The starting design is a nanobody that sits against a strand of its target, an endonuclease from Bacteroidota, and reaches onto nearby helices. All structures and binding effects here are computed, not measured.

Target sequence: MPVVFVYALKNDLNSEVYVGMTSELDRRLQEHNKGKNRYTKAFRPWKIFFSESHPDFISARVREKYLKTASGKNWLKKQPGFLS

Starting nanobody: QVQLQESGGGLVQAGGSLRLSCTTSGFTSSILAVSWFRQAPGEEREFVGAIIRFGGSTYYADSVKGRFTISRDNAKNTFYLQMNSLKTEDTAVYYCAALVKRGVISESESEYDYWGQGTQVTVSS

Predicted complex (target, then binder):
């Protein structure tokens, strides 16, 4: 089964966090920074500061849904990689 | 599985520079983050810095920030620790370690799945 990534992006302009999931993280990051996603076309460039591998889309989606909540994003903003 | 091997350690004068290499082999596509740790004699293993594979974000311990740089050569499956402005307190065995479940920066050695055997760095005054 393909590995699915749950990931989080930050930018240098504000404190916004974008959370997504994909099986092709390098390509997805390039798409964000080329402006192909309506939620991330502003405030480019975006950088990955968190990723997590999952064995299937079901487990990844559960984790992604949590990390998209206010509680999940607050948890992400406390990670060392976010403040650097 | 994943194997890591450090190289490039040695004796260097204070104020000097040294570059360590961490060569990875095996299922290297599973690696999501690489960190460097160091251990001086009689002390606990200490976090030095990390690089996240995707996007290349880096993070450094305060004691080395501005002096050390972590980088990656994708073509050679190798991670580097460039150490500049070395001090005698940088003397330690340096280890690289890999995360395969999460591409995060973690200062806790218990989070890392795979470890190298270490390379000695000695900084003389």
């Amino acid at each position: 089964m393909p590995v699915v990534f749950v990931y989080a992006l930050k930018n240098d302009l504000n404190s916004e966090v974008y959370v997504g999931m994909t099986s092709e993280l390098d390509r997805r990051l390039q798409e964000h920074n080329k402006g192909k996603n309506r939620y991330t076309k502003a405030f480019r460039p975006w950088k990955i500061f968190f990723s997590e591998s999952h064995p299937d889309f079901i487990s990844a989606r559960v984790r992604e849904k949590y990390l998209k909540t206010a509680s999940g994003k607050n948890w992400l903003k406390k990670q060392p990689g976010f403040l650097s | 599985q994943v194997q890591l091997q450090e190289s490039g350690g040695g004796l260097v004068q204070a104020g000097g520079s040294l570059r360590l290499s961490c060569t990875t082999s095996g299922f290297t596509s599973s690696i999501l983050a690489v960190s460097w740790f160091r251990q001086a004699p009689g002390e606990e293993r200490e976090f030095v810095g990390a690089i996240i594979r995707f996007g290349g974000s880096t993070y450094y311990a305060d004691s080395v920030k501005g002096r050390f740089t972590i980088s990656r050569d994708n073509a050679k499956n190798t991670f580097y620790l460039q150490m500049n402005s070395l001090k005698t307190e940088d003397t330690a065995v340096y280890y690289c370690a890999a995360l395969v479940k999460r591409g995060v920066i973690s200062e806790s050695e218990s989070e890392y799945d795979y470890w190298g055997q270490g390379t000695q760095v000695t900084v003389s005054s």

Residues are numbered sequentially along each chain, not by an antibody scheme. In the binder's CDR3, Lys101 and Gly103 form backbone hydrogen bonds with target Ser53 and Ser51, while Arg102, Val104 and Ile105 meet target Glu52, Phe50 and Gly81. CDR1 contributes Leu32, and CDR2 adds Ile52, Phe54, Ser57 and Tyr59. Each trial makes substitutions in the template, the best nanobody so far.

## Trial 1: Tyr59 and Gly103

What happens on changing tyrosine 59 to phenylalanine and glycine 103 to glutamine? Tyr59 rests against target Pro80 and Ser84, and Gly103 bonds to target Ser51.

The modelled interaction gets weaker, and no reliable pose emerges. Glutamine may crowd the backbone pairing, or the tyrosine hydroxyl may matter; the trial cannot separate the two.

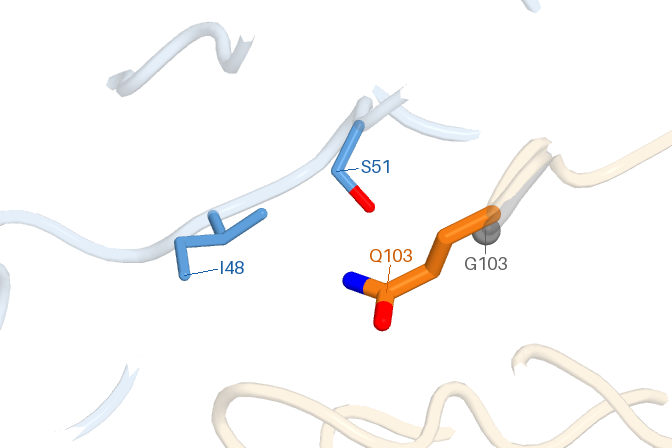
Glycine 103 to glutamine near target Ile48 and Ser51, with the old residue gray, the new orange and the target's residues blue. Throughout, dashed lines are the polar contacts of just the one model drawn; some don't hold up in repeat predictions, and the text doesn't count them.

## Trial 2: Val34 and Lys101

What about valine 34 to leucine with lysine 101 to glycine? Val34 has no steady target contact, and Lys101 holds target Ser53 through its backbone.

This pair strengthens the modelled interaction and enters the template. Gly101 keeps the bonds to target Ser53, and Leu34 gains no steady contact. Binder Arg102 loses its packing and salt bridge with target Glu52, but also its closeness to the like-charged target Arg63. Relieved repulsion or altered loop packing may help, though neither substitution can be credited alone.

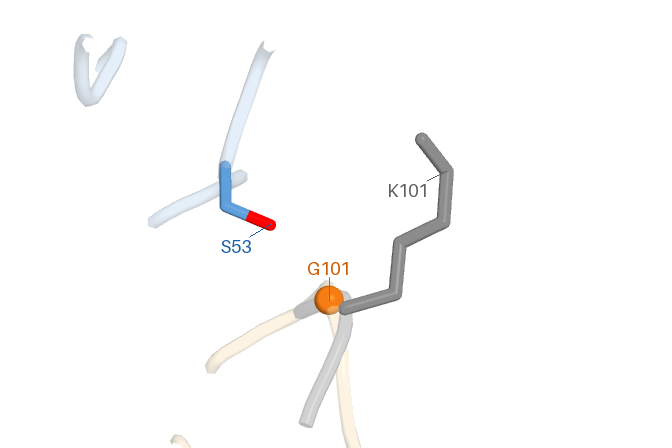
Lysine 101 to glycine beside target Ser53.

## Trial 3: Phe54 and Gly101

How does the design respond to phenylalanine 54 to threonine with glycine 101 to lysine? Phe54 lies against target Phe5, Leu25 and Asp26, while Gly101 pairs with target Ser53.

The modelled interaction becomes much weaker, with no dependable pose. Lysine is compatible with the starting pose, so losing the ring seems the likelier main cause.

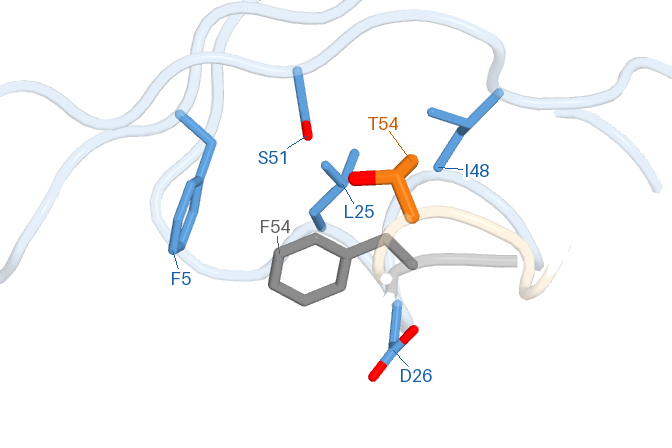
Phenylalanine 54 to threonine, laid onto the template's pose, near target Phe5, Leu25 and Asp26.

## Trial 4: Leu32 and Gly101

Leu32 touches target Phe5 and Glu52, and Gly101 bonds to target Ser53. What follows from leucine 32 to isoleucine with glycine 101 to arginine?

A much weaker modelled interaction follows, and the binder's placement is uncertain. Isoleucine branches closer to the backbone and arginine adds bulk and charge, so either could disturb the fit.

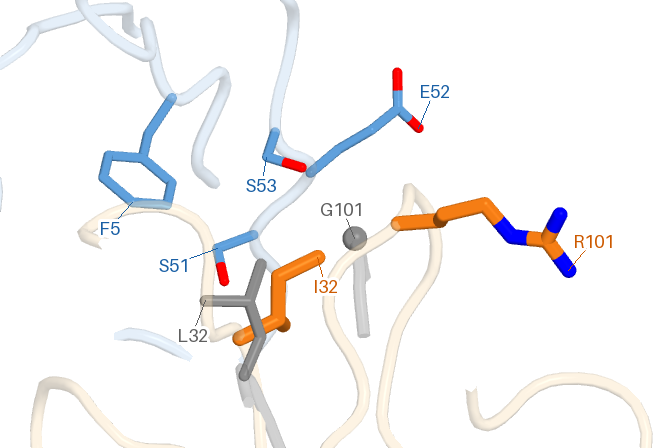
Leucine 32 to isoleucine and glycine 101 to arginine near target Phe5, Glu52 and Ser53.

## Trial 5: Phe54

What does phenylalanine 54 to threonine do alone, where the ring meets target Phe5, Leu25 and Asp26?

It greatly weakens the modelled interaction and leaves no trustworthy pose, so it could account for trial 3 by itself. Small, polar threonine probably cannot cover the hydrophobic surface of target Phe5 and Leu25.

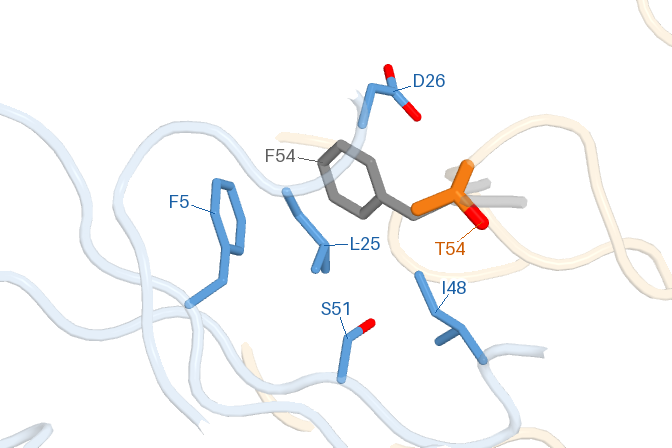
Phenylalanine 54 to threonine, overlaid on the template's pose, with target Phe5, Leu25 and Asp26.

## Trial 6: Ala33

Ala33 in CDR1 makes no lasting target contact. What is the effect of alanine 33 to serine?

The modelled interaction weakens, and the pose becomes uncertain. Contacts do not explain this, though the added hydroxyl might unsettle the loop beside binder Leu32.

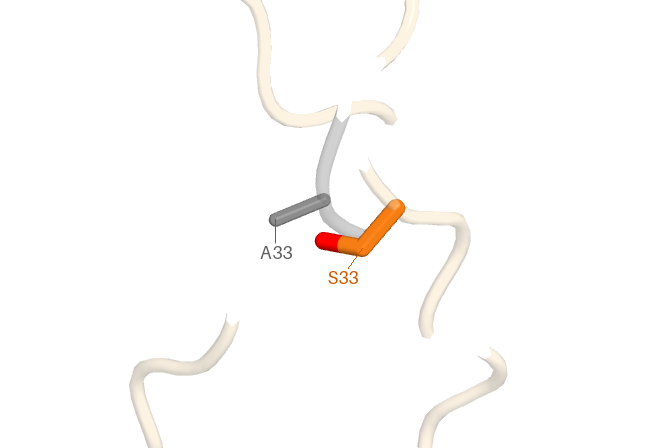
Alanine 33 to serine, with no target residue close enough to draw.

## Trial 7: Arg102

What comes of arginine 102 to glutamine, when the template's Arg102 only grazes target Ser51 and Glu52?

The modelled interaction gets much weaker, without a reliable pose. Such light contacts do not explain the loss. Arginine may shape CDR3 or offer longer-range attraction to target Glu52.

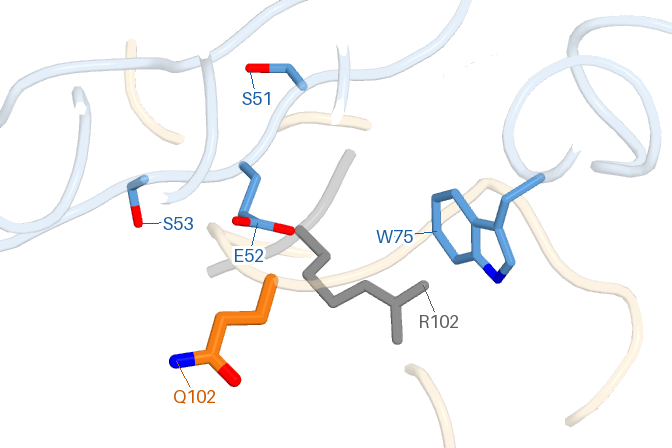
Arginine 102 to glutamine near target Ser51, Glu52, Ser53 and Trp75.

## Trial 8: Ser108

How does serine 108 to threonine fare, at a CDR3 position with no steady target contact?

The modelled interaction stays about the same, and the template keeps serine. Threonine also makes no lasting contact, so its extra methyl group probably has little to disturb.

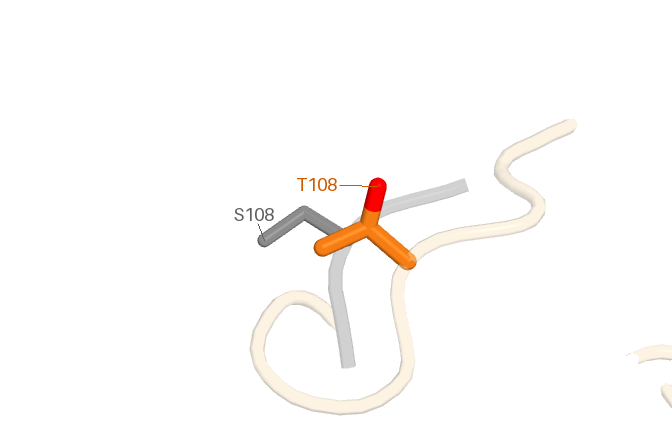
Serine 108 to threonine, with no target residue near enough to show.

## Trial 9: Phe54 and Gly55

What about phenylalanine 54 to tryptophan with glycine 55 to methionine? Phe54 covers target Phe5, Leu25 and Asp26, and Gly55 brushes target Asp26, Leu29 and Ile48.

Together they make the modelled interaction far weaker, and no clear pose results. Both add bulk, which may overfill this region, and replacing glycine could also strain the loop.

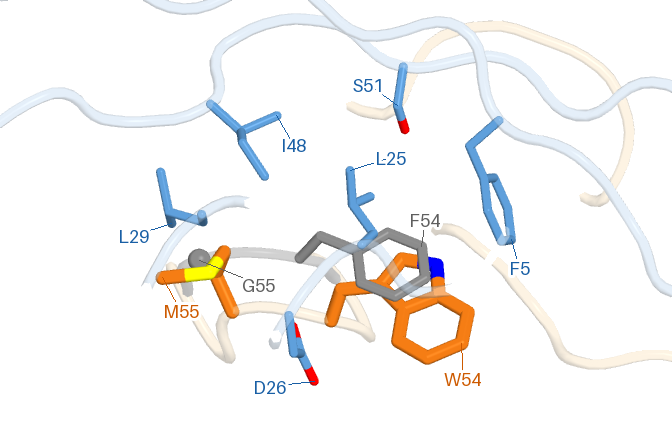
Phenylalanine 54 to tryptophan and glycine 55 to methionine near target Phe5, Leu25, Asp26, Leu29 and Ile48.

## Trial 10: Phe54

What does phenylalanine 54 to leucine do at the contact with target Phe5, Leu25 and Asp26?

The modelled interaction weakens sharply, leaving the pose unresolved. Hydrophobicity alone seems insufficient here; the patch may need phenylalanine's reach and flat shape.

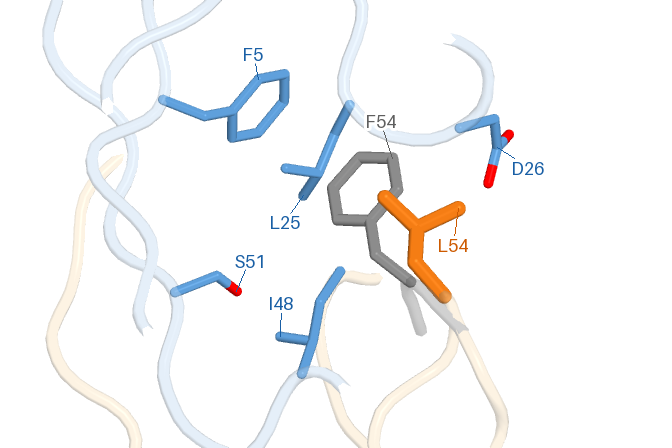
Phenylalanine 54 to leucine beside target Phe5, Leu25 and Asp26.

## Trial 11: Leu32

Leu32 sits against target Phe5 and Glu52. How does leucine 32 to aspartate turn out?

It gives a much weaker modelled interaction and no dependable placement. A carboxylate probably suits neither neighbor, being costly to bury against target Phe5 and repelled by target Glu52.

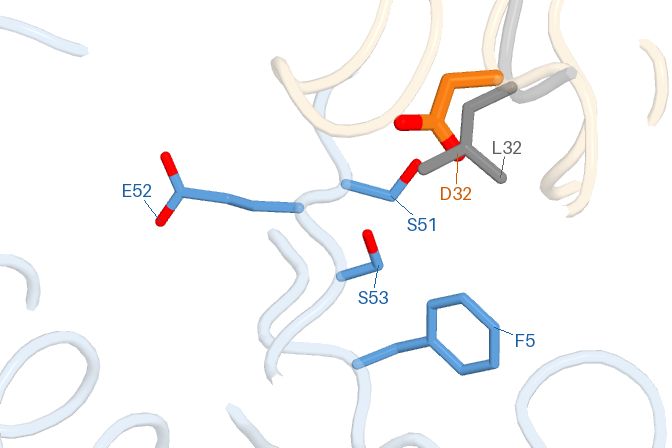
Leucine 32 to aspartate, laid onto the template's pose, near target Phe5 and Glu52.

## Trial 12: Ile105

What is the effect of isoleucine 105 to aspartate, where Ile105 leans on target Pro80 and Gly81?

The modelled interaction is far weaker, and the pose is uncertain. Aspartate likely gives up nonpolar packing against two residues whose side chains cannot balance its charge.

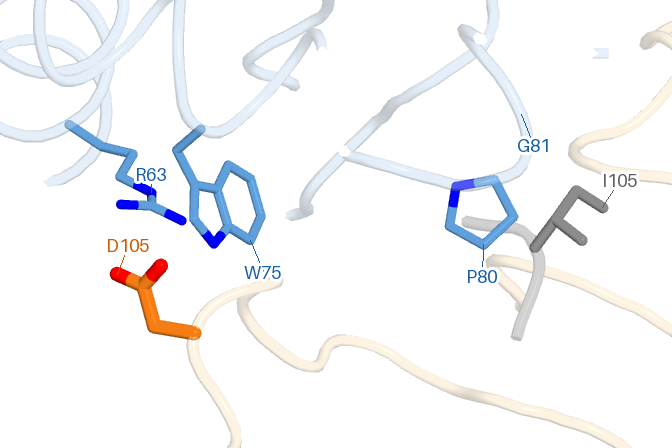
Isoleucine 105 to aspartate, overlaid on the template's pose, near target Arg63, Trp75, Pro80 and Gly81.

## Trial 13: Tyr59 and Arg102

What follows from tyrosine 59 to aspartate with arginine 102 to glutamate? In this template Tyr59 contacts target Gly81 and Ser84, and Arg102 skims target Ser51 and Glu52.

The pair greatly weakens the modelled interaction, with no reliable pose. Lost aromatic packing and repulsion from target Glu52 are both plausible, and trial 7 suggests that removing the arginine could suffice.

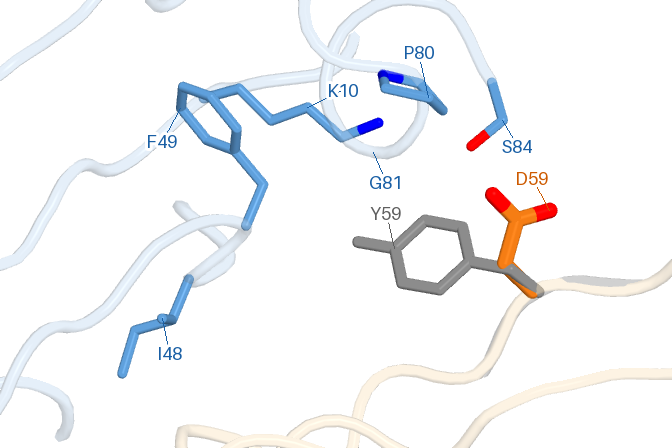
Tyrosine 59 to aspartate, laid onto the template's pose, near target Pro80, Gly81 and Ser84.

## Trial 14: Arg53

Binder Arg53 has no steady contact with the target. What does arginine 53 to glycine do?

The modelled interaction gets much weaker, and the binder has no clear placement. Direct contacts offer no explanation, but glycine may loosen the loop that presents binder Phe54.

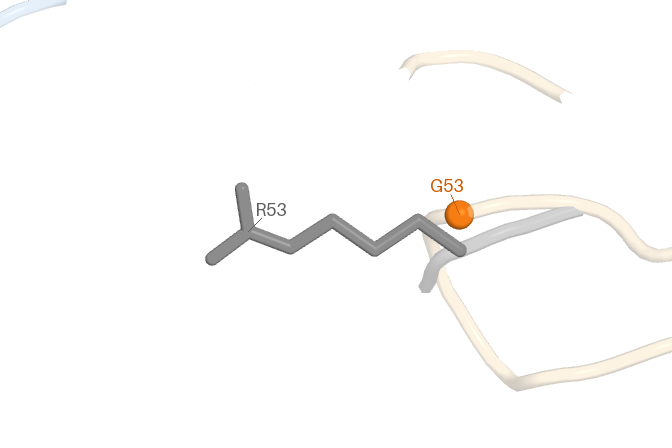
Arginine 53 to glycine, overlaid on the template's pose, with no target residue close enough to draw.

## Trial 15: Ile52

Binder Ile52 only brushes target Ile48 and Phe49 in this template. What does isoleucine 52 to leucine do?

The modelled interaction gets much stronger, and this variant becomes the template. Leu52 now nestles against target Phe49. The two side chains are the same size, so moving the branch one carbon outward probably gives a better fit to the ring.

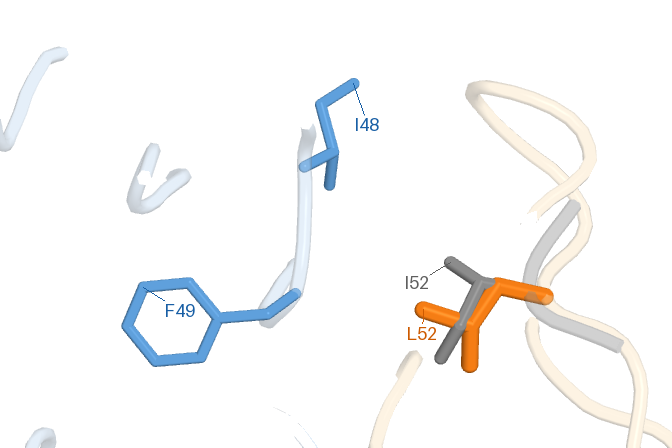
Isoleucine 52 to leucine beside target Ile48 and Phe49.

## Trial 16: Leu52 and Arg53

What about leucine 52 to threonine with arginine 53 to glycine? Leu52 rests on target Phe49, and Arg53 now lightly touches target Phe5.

A far weaker modelled interaction results, with no trustworthy pose. Threonine may be too short and polar for target Phe49, but the glycine is damaging alone in trial 14, so threonine's share is unknown.

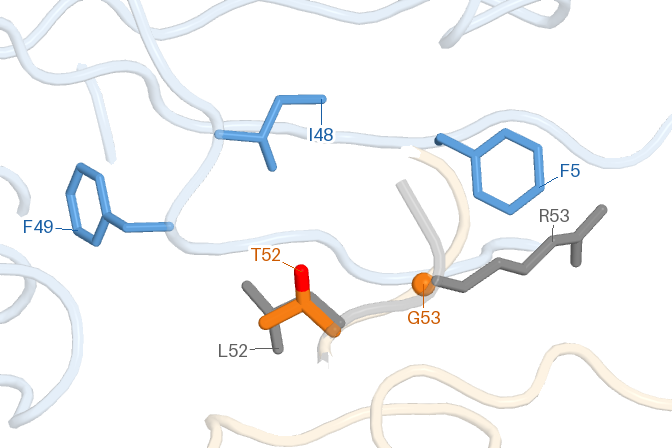
Leucine 52 to threonine and arginine 53 to glycine, laid onto the template's pose, near target Phe5, Ile48 and Phe49.

## Trial 17: Leu32 and Gly101

With Leu52 in the template, how do leucine 32 to isoleucine and glycine 101 to arginine fare? Leu32 meets target Phe5 and Glu52, and Gly101 pairs with target Ser53.

As in trial 4, the modelled interaction becomes much weaker and the pose uncertain. The improved CDR2 packing apparently cannot compensate, and either substitution could be responsible.

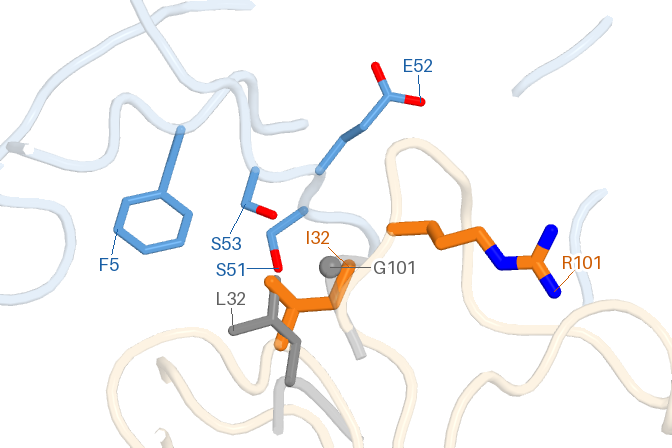
Leucine 32 to isoleucine and glycine 101 to arginine beside target Phe5, Glu52 and Ser53.

## The best design

The best design comes from trial 15 and carries valine 34 to leucine, isoleucine 52 to leucine and lysine 101 to glycine. Its modelled interaction is much stronger than the starting design's, and its interface is predicted with moderate confidence.

Final nanobody: QVQLQESGGGLVQAGGSLRLSCTTSGFTSSILALSWFRQAPGEEREFVGAILRFGGSTYYADSVKGRFTISRDNAKNTFYLQMNSLKTEDTAVYYCAALVGRGVISESESEYDYWGQGTQVTVSS

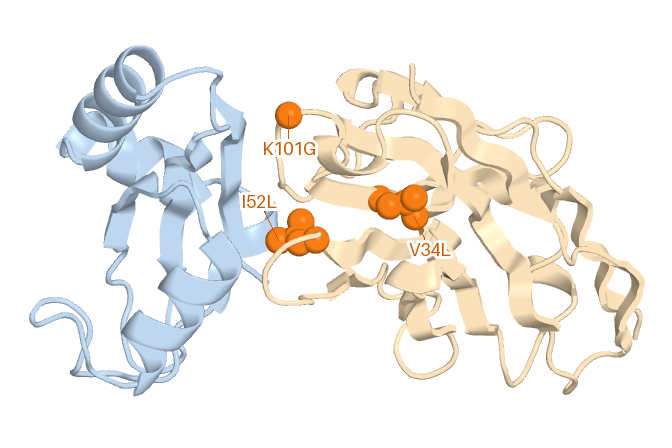
The whole final complex, with the target pale blue, the binder pale orange and the side chains that differ from the start as orange spheres.

## What does this target want from a binder?

The predictions favor backbone pairing along the target's strand, flanked by closely fitted hydrophobic side chains. Binder Gly101 and Gly103 pair with target Ser53 and Ser51, and glycine appears to suit both positions, although neither is varied alone. The binder does best with phenylalanine at 54 against target Phe5, Leu25 and Asp26, leucine at 52 against target Phe49, and leucine at 32 against target Phe5 and Glu52. Nonpolar Ile105 covers target Pro80 and Gly81. Binder Val104 on target Phe50 and binder Tyr59 on target Ser84 complete the interface, though the first is never varied and the second never alone.

The predictions disfavor aspartate at binder positions 32 and 105, smaller side chains at 54 and, less certainly, added bulk at 54, 55, 101 and 103. They also favor keeping binder Ala33, Arg53 and Arg102, whose tested replacements weaken the modelled interaction even though these residues make little or no direct contact.